Our target was a cupin domain-containing protein from Acetobacteraceae, with this sequence: MDDVMIRSAASRSTKAAPASSFTGTVLQDSMATPQAPSRTSATLVTFTPGARTNWHTHKTRQVLVATQGTGMVQVKDKPPQVLRAGDVAVVPPGLVHWHGALAGHLFAHISFVETDGPDNTTWMQPVDEADYQAVAVLPKG

The starting minibinder had this sequence: SEEERLTAEIRRELKAMKKAFDEYKEEMSPETKRNLMKIIRFILSELRKMKNPDQALIAKAEAFLAEVQAF

This is the structural model for those sequences.
């Protein structure tokens, strides 16, 4: 007989994000993994200052719930958008984007994706340092 | 060497993390504080595995971890 499964914050496993898909130090805490028929994947992702994902897409939408600090999301060829704790970014499927911490800021978010297998994410090139520094500042008011 | 390059990268990361902690600690959730401590412990583990560990940097990382724990 099944009951509510509580995954306490203290008991969650933590892994360093792979350098092939992230720049800088990034930790990932698994919160929920897909279990058929559910496809929900939820991961707490913590970025040190300057850390970020590569450019990437998902076959399903990605929901980013900012939990701490200040970060950024940018869709390719569009202006970047700042995320602060409490903000939510919903990235439609197929949009090439990146997200991570603003320069000089810690940032954490929960990432929700619906996954139907290992091919849900297409990882592309890193966001190189010059491009990152050009956009990873707070806009003037 | 690769260890020297990684040490320099870690030093920059720890400095940035300390600065950000000082600026945002009052807004830091307990979960994010816990994960910051996990990051520092991960860094300490990487430094301690090195053939020639930078002991001064280890001491700085240990002091930072203690500061975060006490906050």
């Amino acid at each position: 007989m099944d009951d509510v499964m509580i995954r306490s914050a203290a008991s969650r496993s933590t892994k360093a994000a792979p350098a092939s898909s992230f720049t800088g130090t990034v930790l990932q805490d698994s919160m929920a993994t897909p279990q058929a028929p559910s496809r929900t994947s939820a991961t707490l992702v913590t970025f040190t200052p300057g850390a970020r994902t590569n450019w990437h897409t998902h076959k399903t939408r990605q929901v980013l719930v900012a939990t701490q600090g200040t970060g950024m999301v940018q869709v390719k060829d569009k202006p970047p958008q700042v995320l602060r704790a409490g903000d939510v970014a919903v990235v439609p499927p197929g949009l090439v984007h990146w997200h991570g911490a603003l320069a000089g800021h810690l940032f954490a978010h929960i990432s929700f994706v619906e996954t139907d297998g290992p091919d849900n994410t297409t990882w592309m090139q890193p966001v190189d340092e010059a491009d990152y520094q050009a956009v990873a500042v707070l806009p003037k008011g | 060497s690769e260890e020297e390059r990684l040490t320099a990268e870690i030093r920059r990361e720890l400095k940035a993390m300390k600065k950000a902690f000082d600026e945002y600690k009052e807004e830091m959730s307990p979960e994010t504080k816990r994960n910051l401590m996990k990051i520092i412990r991960f860094i300490l583990s990487e430094l301690r595995k090195m053939k020639n560990p930078d002991q001064a940097l280890i001491a700085k990382a240990e002091a930072f971890l203690a500061e975060v724990q006490a906050f």

All structures and binding changes were computed predictions, not laboratory measurements.

The first mutant, Ala20→Lys in helix 1 of the binder, was predicted to be affinity-neutral. Alanine had only grazed the target's Gly104 and Leu106. The longer lysine rested against His105 in the same loop, but that apparently added little, and the parent sequence, our best so far, kept its alanine.

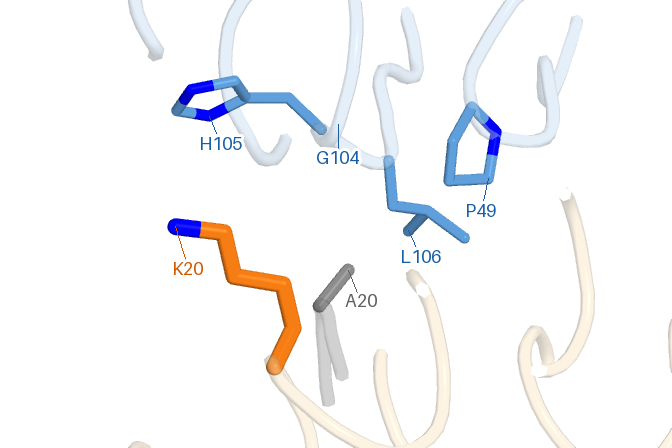
Ala20→Lys, with the old side chain in gray, the new one in orange, and target residues Pro49, Gly104, His105 and Leu106 in blue. Here and below, any dashes link polar atoms that lie close in one sampled model; the text counts only contacts that most of the models share.

With Glu9→Gln, also in helix 1, what we got was an improvement in predicted binding. Glutamate had made no steady contact with the target, and glutamine just brushed its Gly24 and Thr25. Such light contact explained little, though a neutral amide may have suited that loop better than a negative charge. This mutant became the parent sequence.

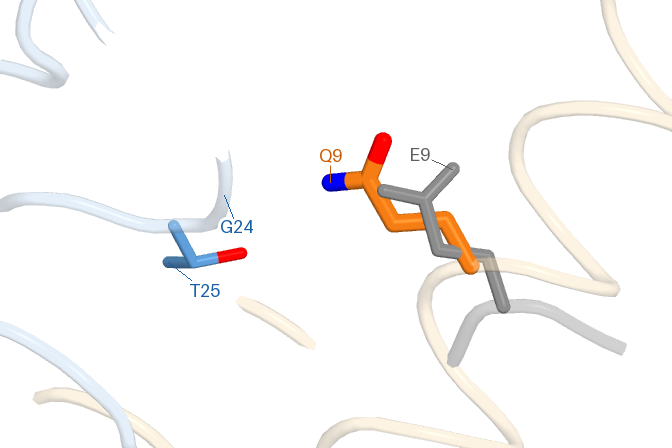
Glu9→Gln, beside the target's Gly24 and Thr25.

At the same position, Gln9→Tyr greatly weakened predicted binding. Glutamine had lain at the edge of the target's Gly24 and Thr25, while tyrosine could not be placed reliably. The ring may have been too bulky, but the contacts could not settle that. Gln9 stayed.

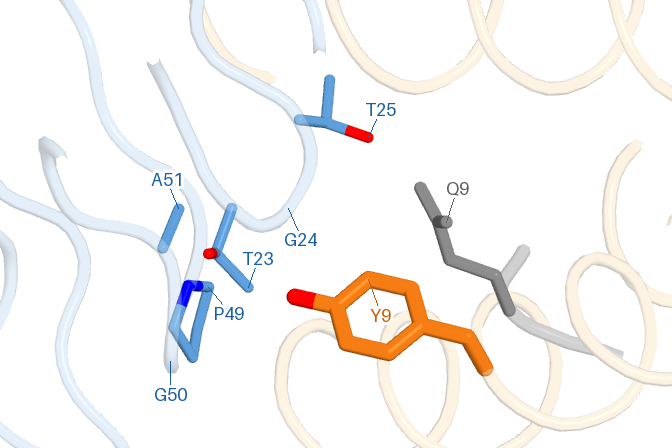
Gln9→Tyr, with target residues including Gly24, Thr25 and Pro49.

The helix 1 mutant Met17→Tyr was expected to bind more weakly than the parent sequence. Tyrosine kept methionine's packing against the target's Thr48, Pro49 and Leu106, and added hydrogen bonds to the backbone of Phe47 and Thr48. Further hydrogen bonds appeared elsewhere, so the contacts did not account for the decline. Methionine was retained.

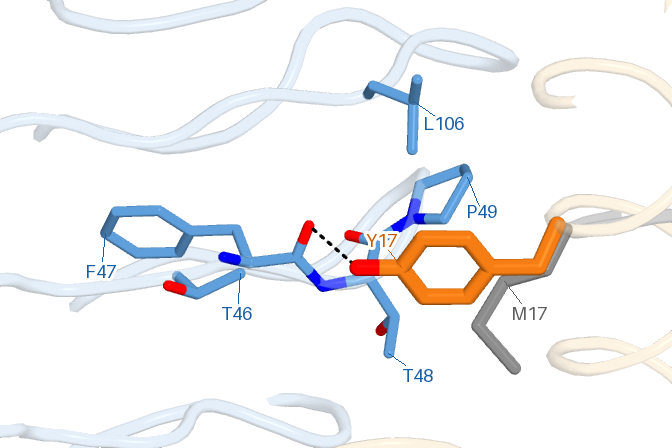
Met17→Tyr, with the target's Thr46, Phe47, Thr48, Pro49 and Leu106.

Over in helix 2, Arg34→Leu was an affinity-neutral mutation in the modelled complex. Arginine had scarcely reached the target's Ala9, and leucine found no consistent partner, so there was probably little to lose. The parent sequence stood.

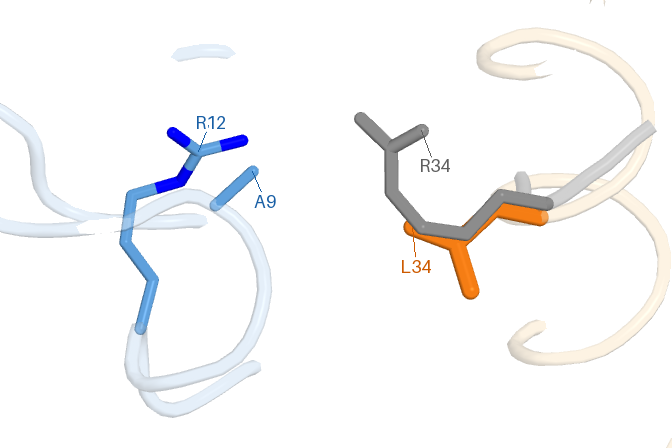
Arg34→Leu, shown with the target's Ala9 and Arg12.

Introducing Thr32→Glu in helix 2 gave a rise in computed affinity. Threonine had hydrogen-bonded to Gln68, on a strand of the target, whereas glutamate packed against it, and the binder's Ala20 now settled onto the target's Leu106. Giving up a hydrogen bond was no obvious route to a gain, though the acidic group or a small shift in seating may have helped. The mutation was carried forward.

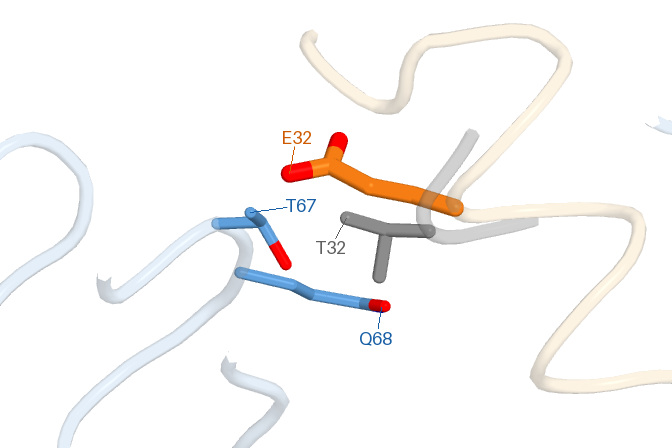
Thr32→Glu, beside the target's Thr67 and Gln68.

Back in helix 1, Ala20→Glu greatly improved predicted binding. Where alanine had simply leaned on the target's Leu106, glutamate hydrogen-bonded to that residue's backbone and to His105, against which it also packed. A carboxylate can accept hydrogen bonds through both oxygens, which plausibly let it fasten this loop. Elsewhere, the binder's Asn35 gained a hydrogen bond to the target's Thr46, and the backbone of its Glu32 gained one to the target's Gln68. This became the parent sequence.

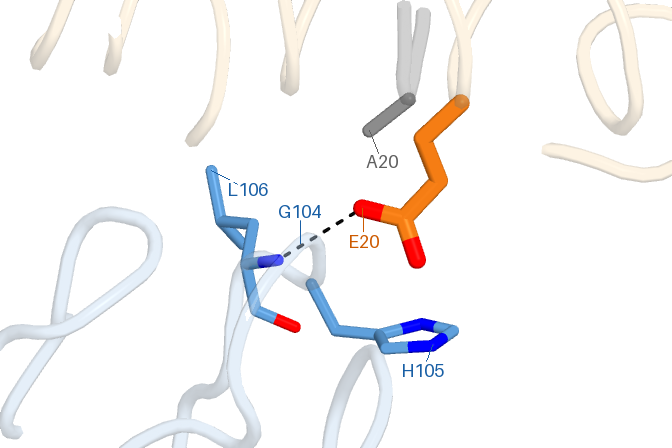
Ala20→Glu, with the target's Gly104, His105 and Leu106.

The Lys38→Val mutant, in helix 2, was predicted to bind less well than that parent. Lysine had lain across the target's Thr14 and Leu27 and formed a salt bridge with Asp29, despite the like charge of nearby Arg12. Of these contacts, the short, uncharged valine kept only Thr14, so lost reach and charge were likely causes. Lys38 remained.

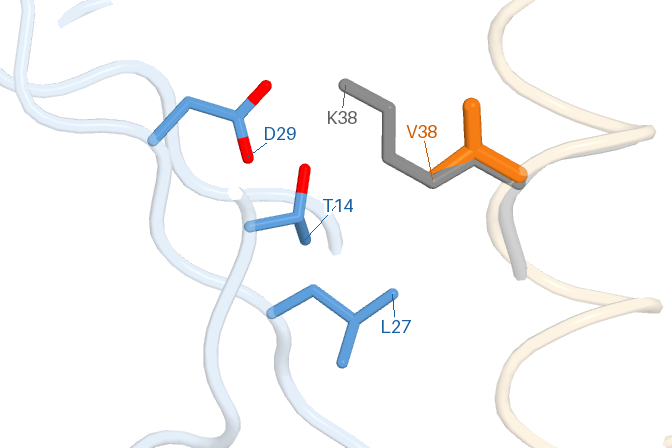
Lys38→Val, with the target's Thr14, Leu27 and Asp29.

Glu20→Asp came out as an affinity-neutral mutation in the prediction. Although one carbon shorter, aspartate preserved the packing and the hydrogen bonds to the target's His105 and Leu106 backbone. That suggested the carboxylate mattered more than its exact reach. The parent sequence kept glutamate.

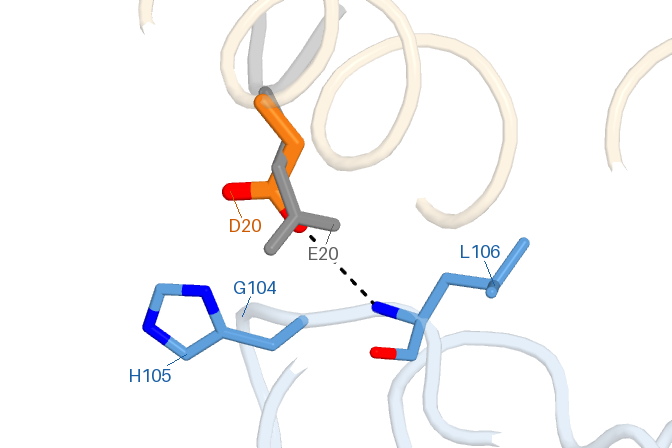
Glu20→Asp, beside the target's Gly104, His105 and Leu106.

With Asn35→Tyr in helix 2, what we got was a steep decline in predicted binding. Asparagine had hydrogen-bonded to the target's Thr46 and Gln68. Tyrosine instead bonded to Thr67 and pressed against Leu44, Gln68 and Ala108, while the salt bridge between the binder's Glu31 and the target's Arg12 disappeared. The large ring may have shifted the helix at a spot suited to a small amide. It was not kept.

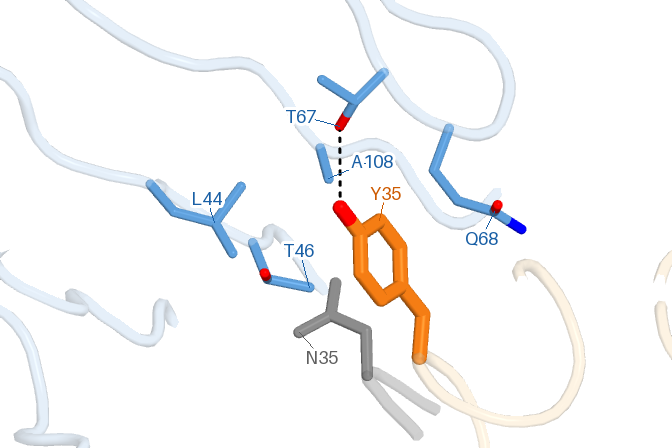
Asn35→Tyr, among the target's Leu44, Thr46, Thr67, Gln68 and Ala108.

Further along helix 2, Phe42→Tyr had essentially no effect on modelled binding. Both rings covered the target's Ala16, Thr25 and Leu27, so the added hydroxyl seemed to be tolerated without being useful. The binder's Gln9 gained a hydrogen bond to the target's Thr25, to no evident benefit, and phenylalanine stayed.

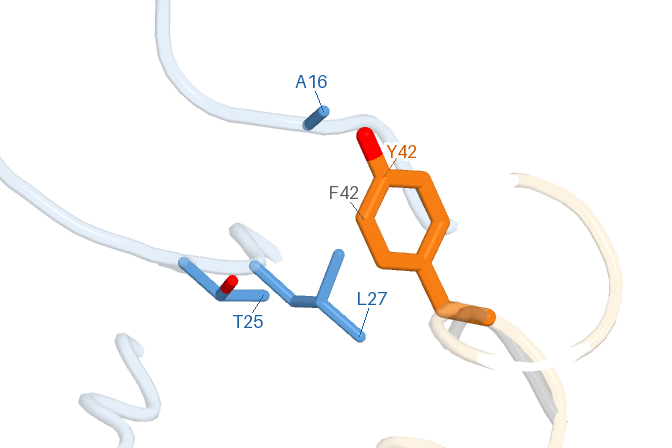
Phe42→Tyr, with the target's Ala16, Thr25 and Leu27.

The Glu20→His mutant was expected to bind far more weakly than the parent sequence. Histidine rested on the target's Leu106, much as alanine once had, but lacked glutamate's hydrogen bonds to His105 and the Leu106 backbone. This supported the idea that those bonds set the two acids apart from alanine, lysine and histidine. Glu20 was retained.

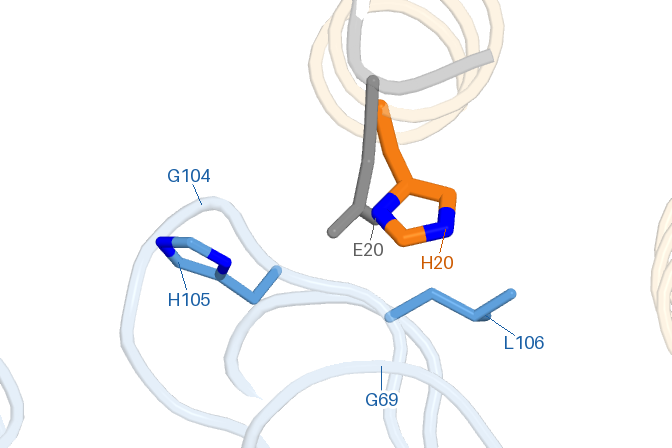
Glu20→His, with the target's Gly69, Gly104, His105 and Leu106.

In the computed complex, Lys38→Met was a strongly affinity-reducing mutation. Methionine is nearly as long as lysine, yet it held only the target's Thr14, losing Leu27 and the salt bridge to Asp29. The binder's Glu31 also lost its pairing with the target's Arg12. Length without charge appeared insufficient, and lysine stayed.

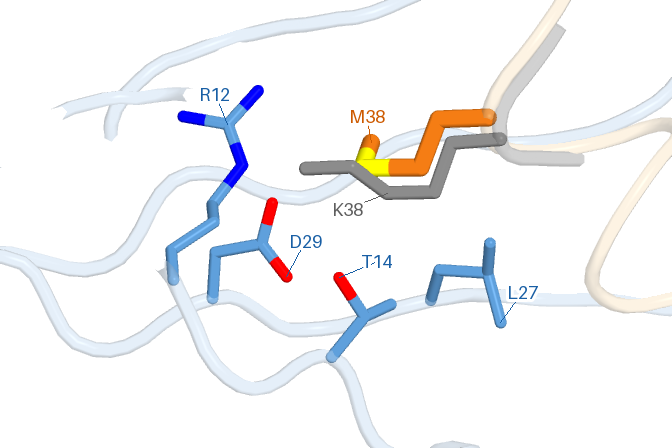
Lys38→Met, with the target's Arg12, Thr14, Leu27 and Asp29.

Introducing Ile39→Ser in helix 2 brought a large drop in predicted binding. Isoleucine had nestled among the target's Thr25, Leu27, Thr46 and Thr48, whose methyl groups offered a nonpolar surface. The small, polar serine made only glancing contacts and probably left that patch underfilled. The parent sequence was unchanged.

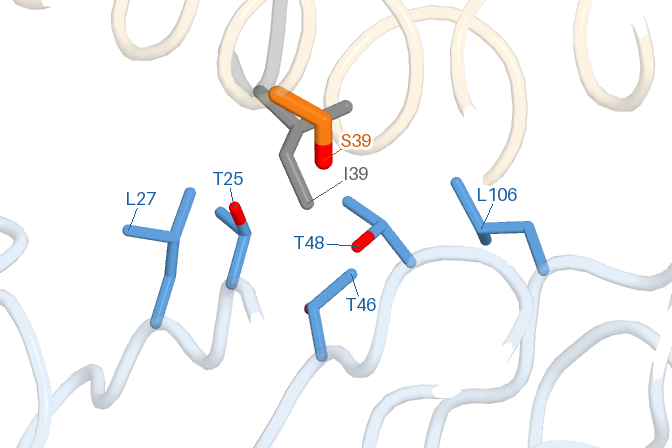
Ile39→Ser, among the target's Thr25, Leu27, Thr46, Thr48 and Leu106.

Lys38→Leu sharply weakened computed binding and was not kept. Leucine only skimmed the target's Thr14 and Leu27, where lysine had packed, and could not pair with Asp29. Valine, methionine and leucine all lacked that salt bridge, making it the likeliest shared cause, though the contacts did not explain why valine cost less.

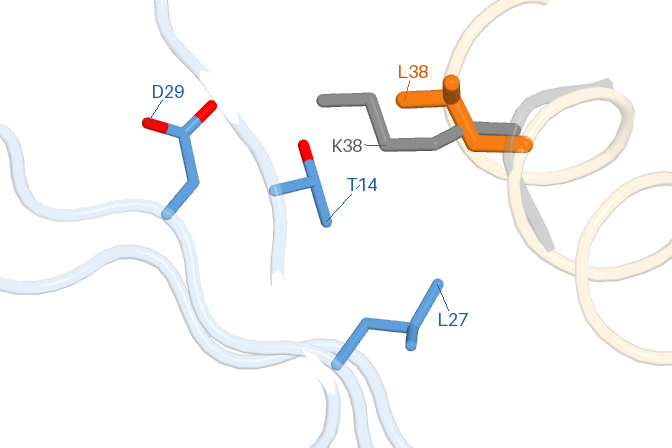
Lys38→Leu, beside the target's Thr14, Leu27 and Asp29.

The Glu32→Asp mutant was predicted to bind on par with the parent sequence. Both residues packed against the target's Gln68 and hydrogen-bonded to it through their own backbone, an arrangement that presumably depended little on side-chain length. Glutamate stayed.

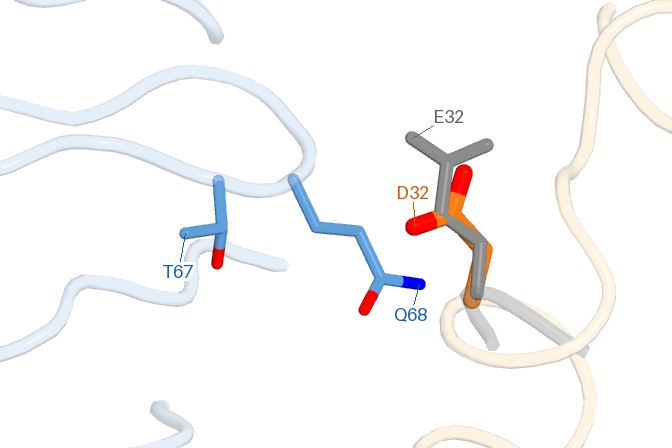
Glu32→Asp, with the target's Thr67 and Gln68.

The best design overall therefore carried Glu9→Gln, Thr32→Glu and Ala20→Glu. It was predicted to bind far better than the start, with a confidently modelled interface, and this was its sequence: SEEERLTAQIRRELKAMKKEFDEYKEEMSPEEKRNLMKIIRFILSELRKMKNPDQALIAKAEAFLAEVQAF

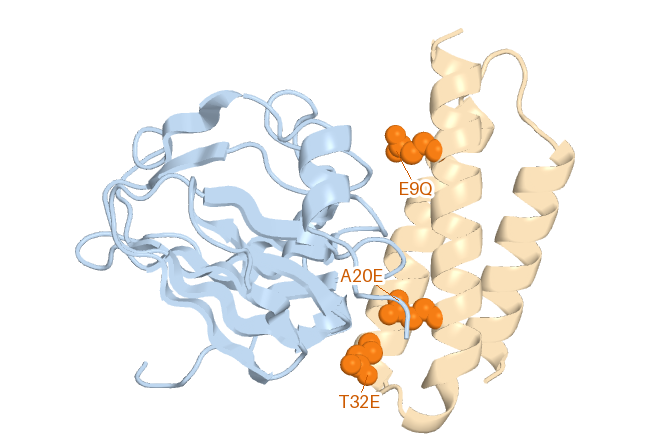
The whole final complex, with the target in pale blue, the binder in pale orange, and side chains that differ from the start as orange spheres.

So what did this target want from a binder? On helix 1, the predictions favored glutamate or aspartate at position 20, hydrogen-bonding to the target's His105 and Leu106 backbone. They preferred methionine over tyrosine at 17, against the target's Thr48, Pro49 and Leu106, and glutamine at the peripheral position 9. The binder's Glu13 also hydrogen-bonded to the target's Thr25 and Thr48, although it was never varied.

On helix 2, they favored a small amide at 35 for the target's Thr46 and Gln68, a positive lysine at 38 for its Asp29, and a substantial hydrophobic side chain at 39 for the patch around its Leu27. Either acid served at 32, and either phenylalanine or tyrosine at 42. They argued against tyrosine at 9, 17 or 35, histidine at 20, nonpolar residues at 38 and serine at 39. Added contacts alone were a poor guide, since several mutants gained them with no rise in predicted affinity.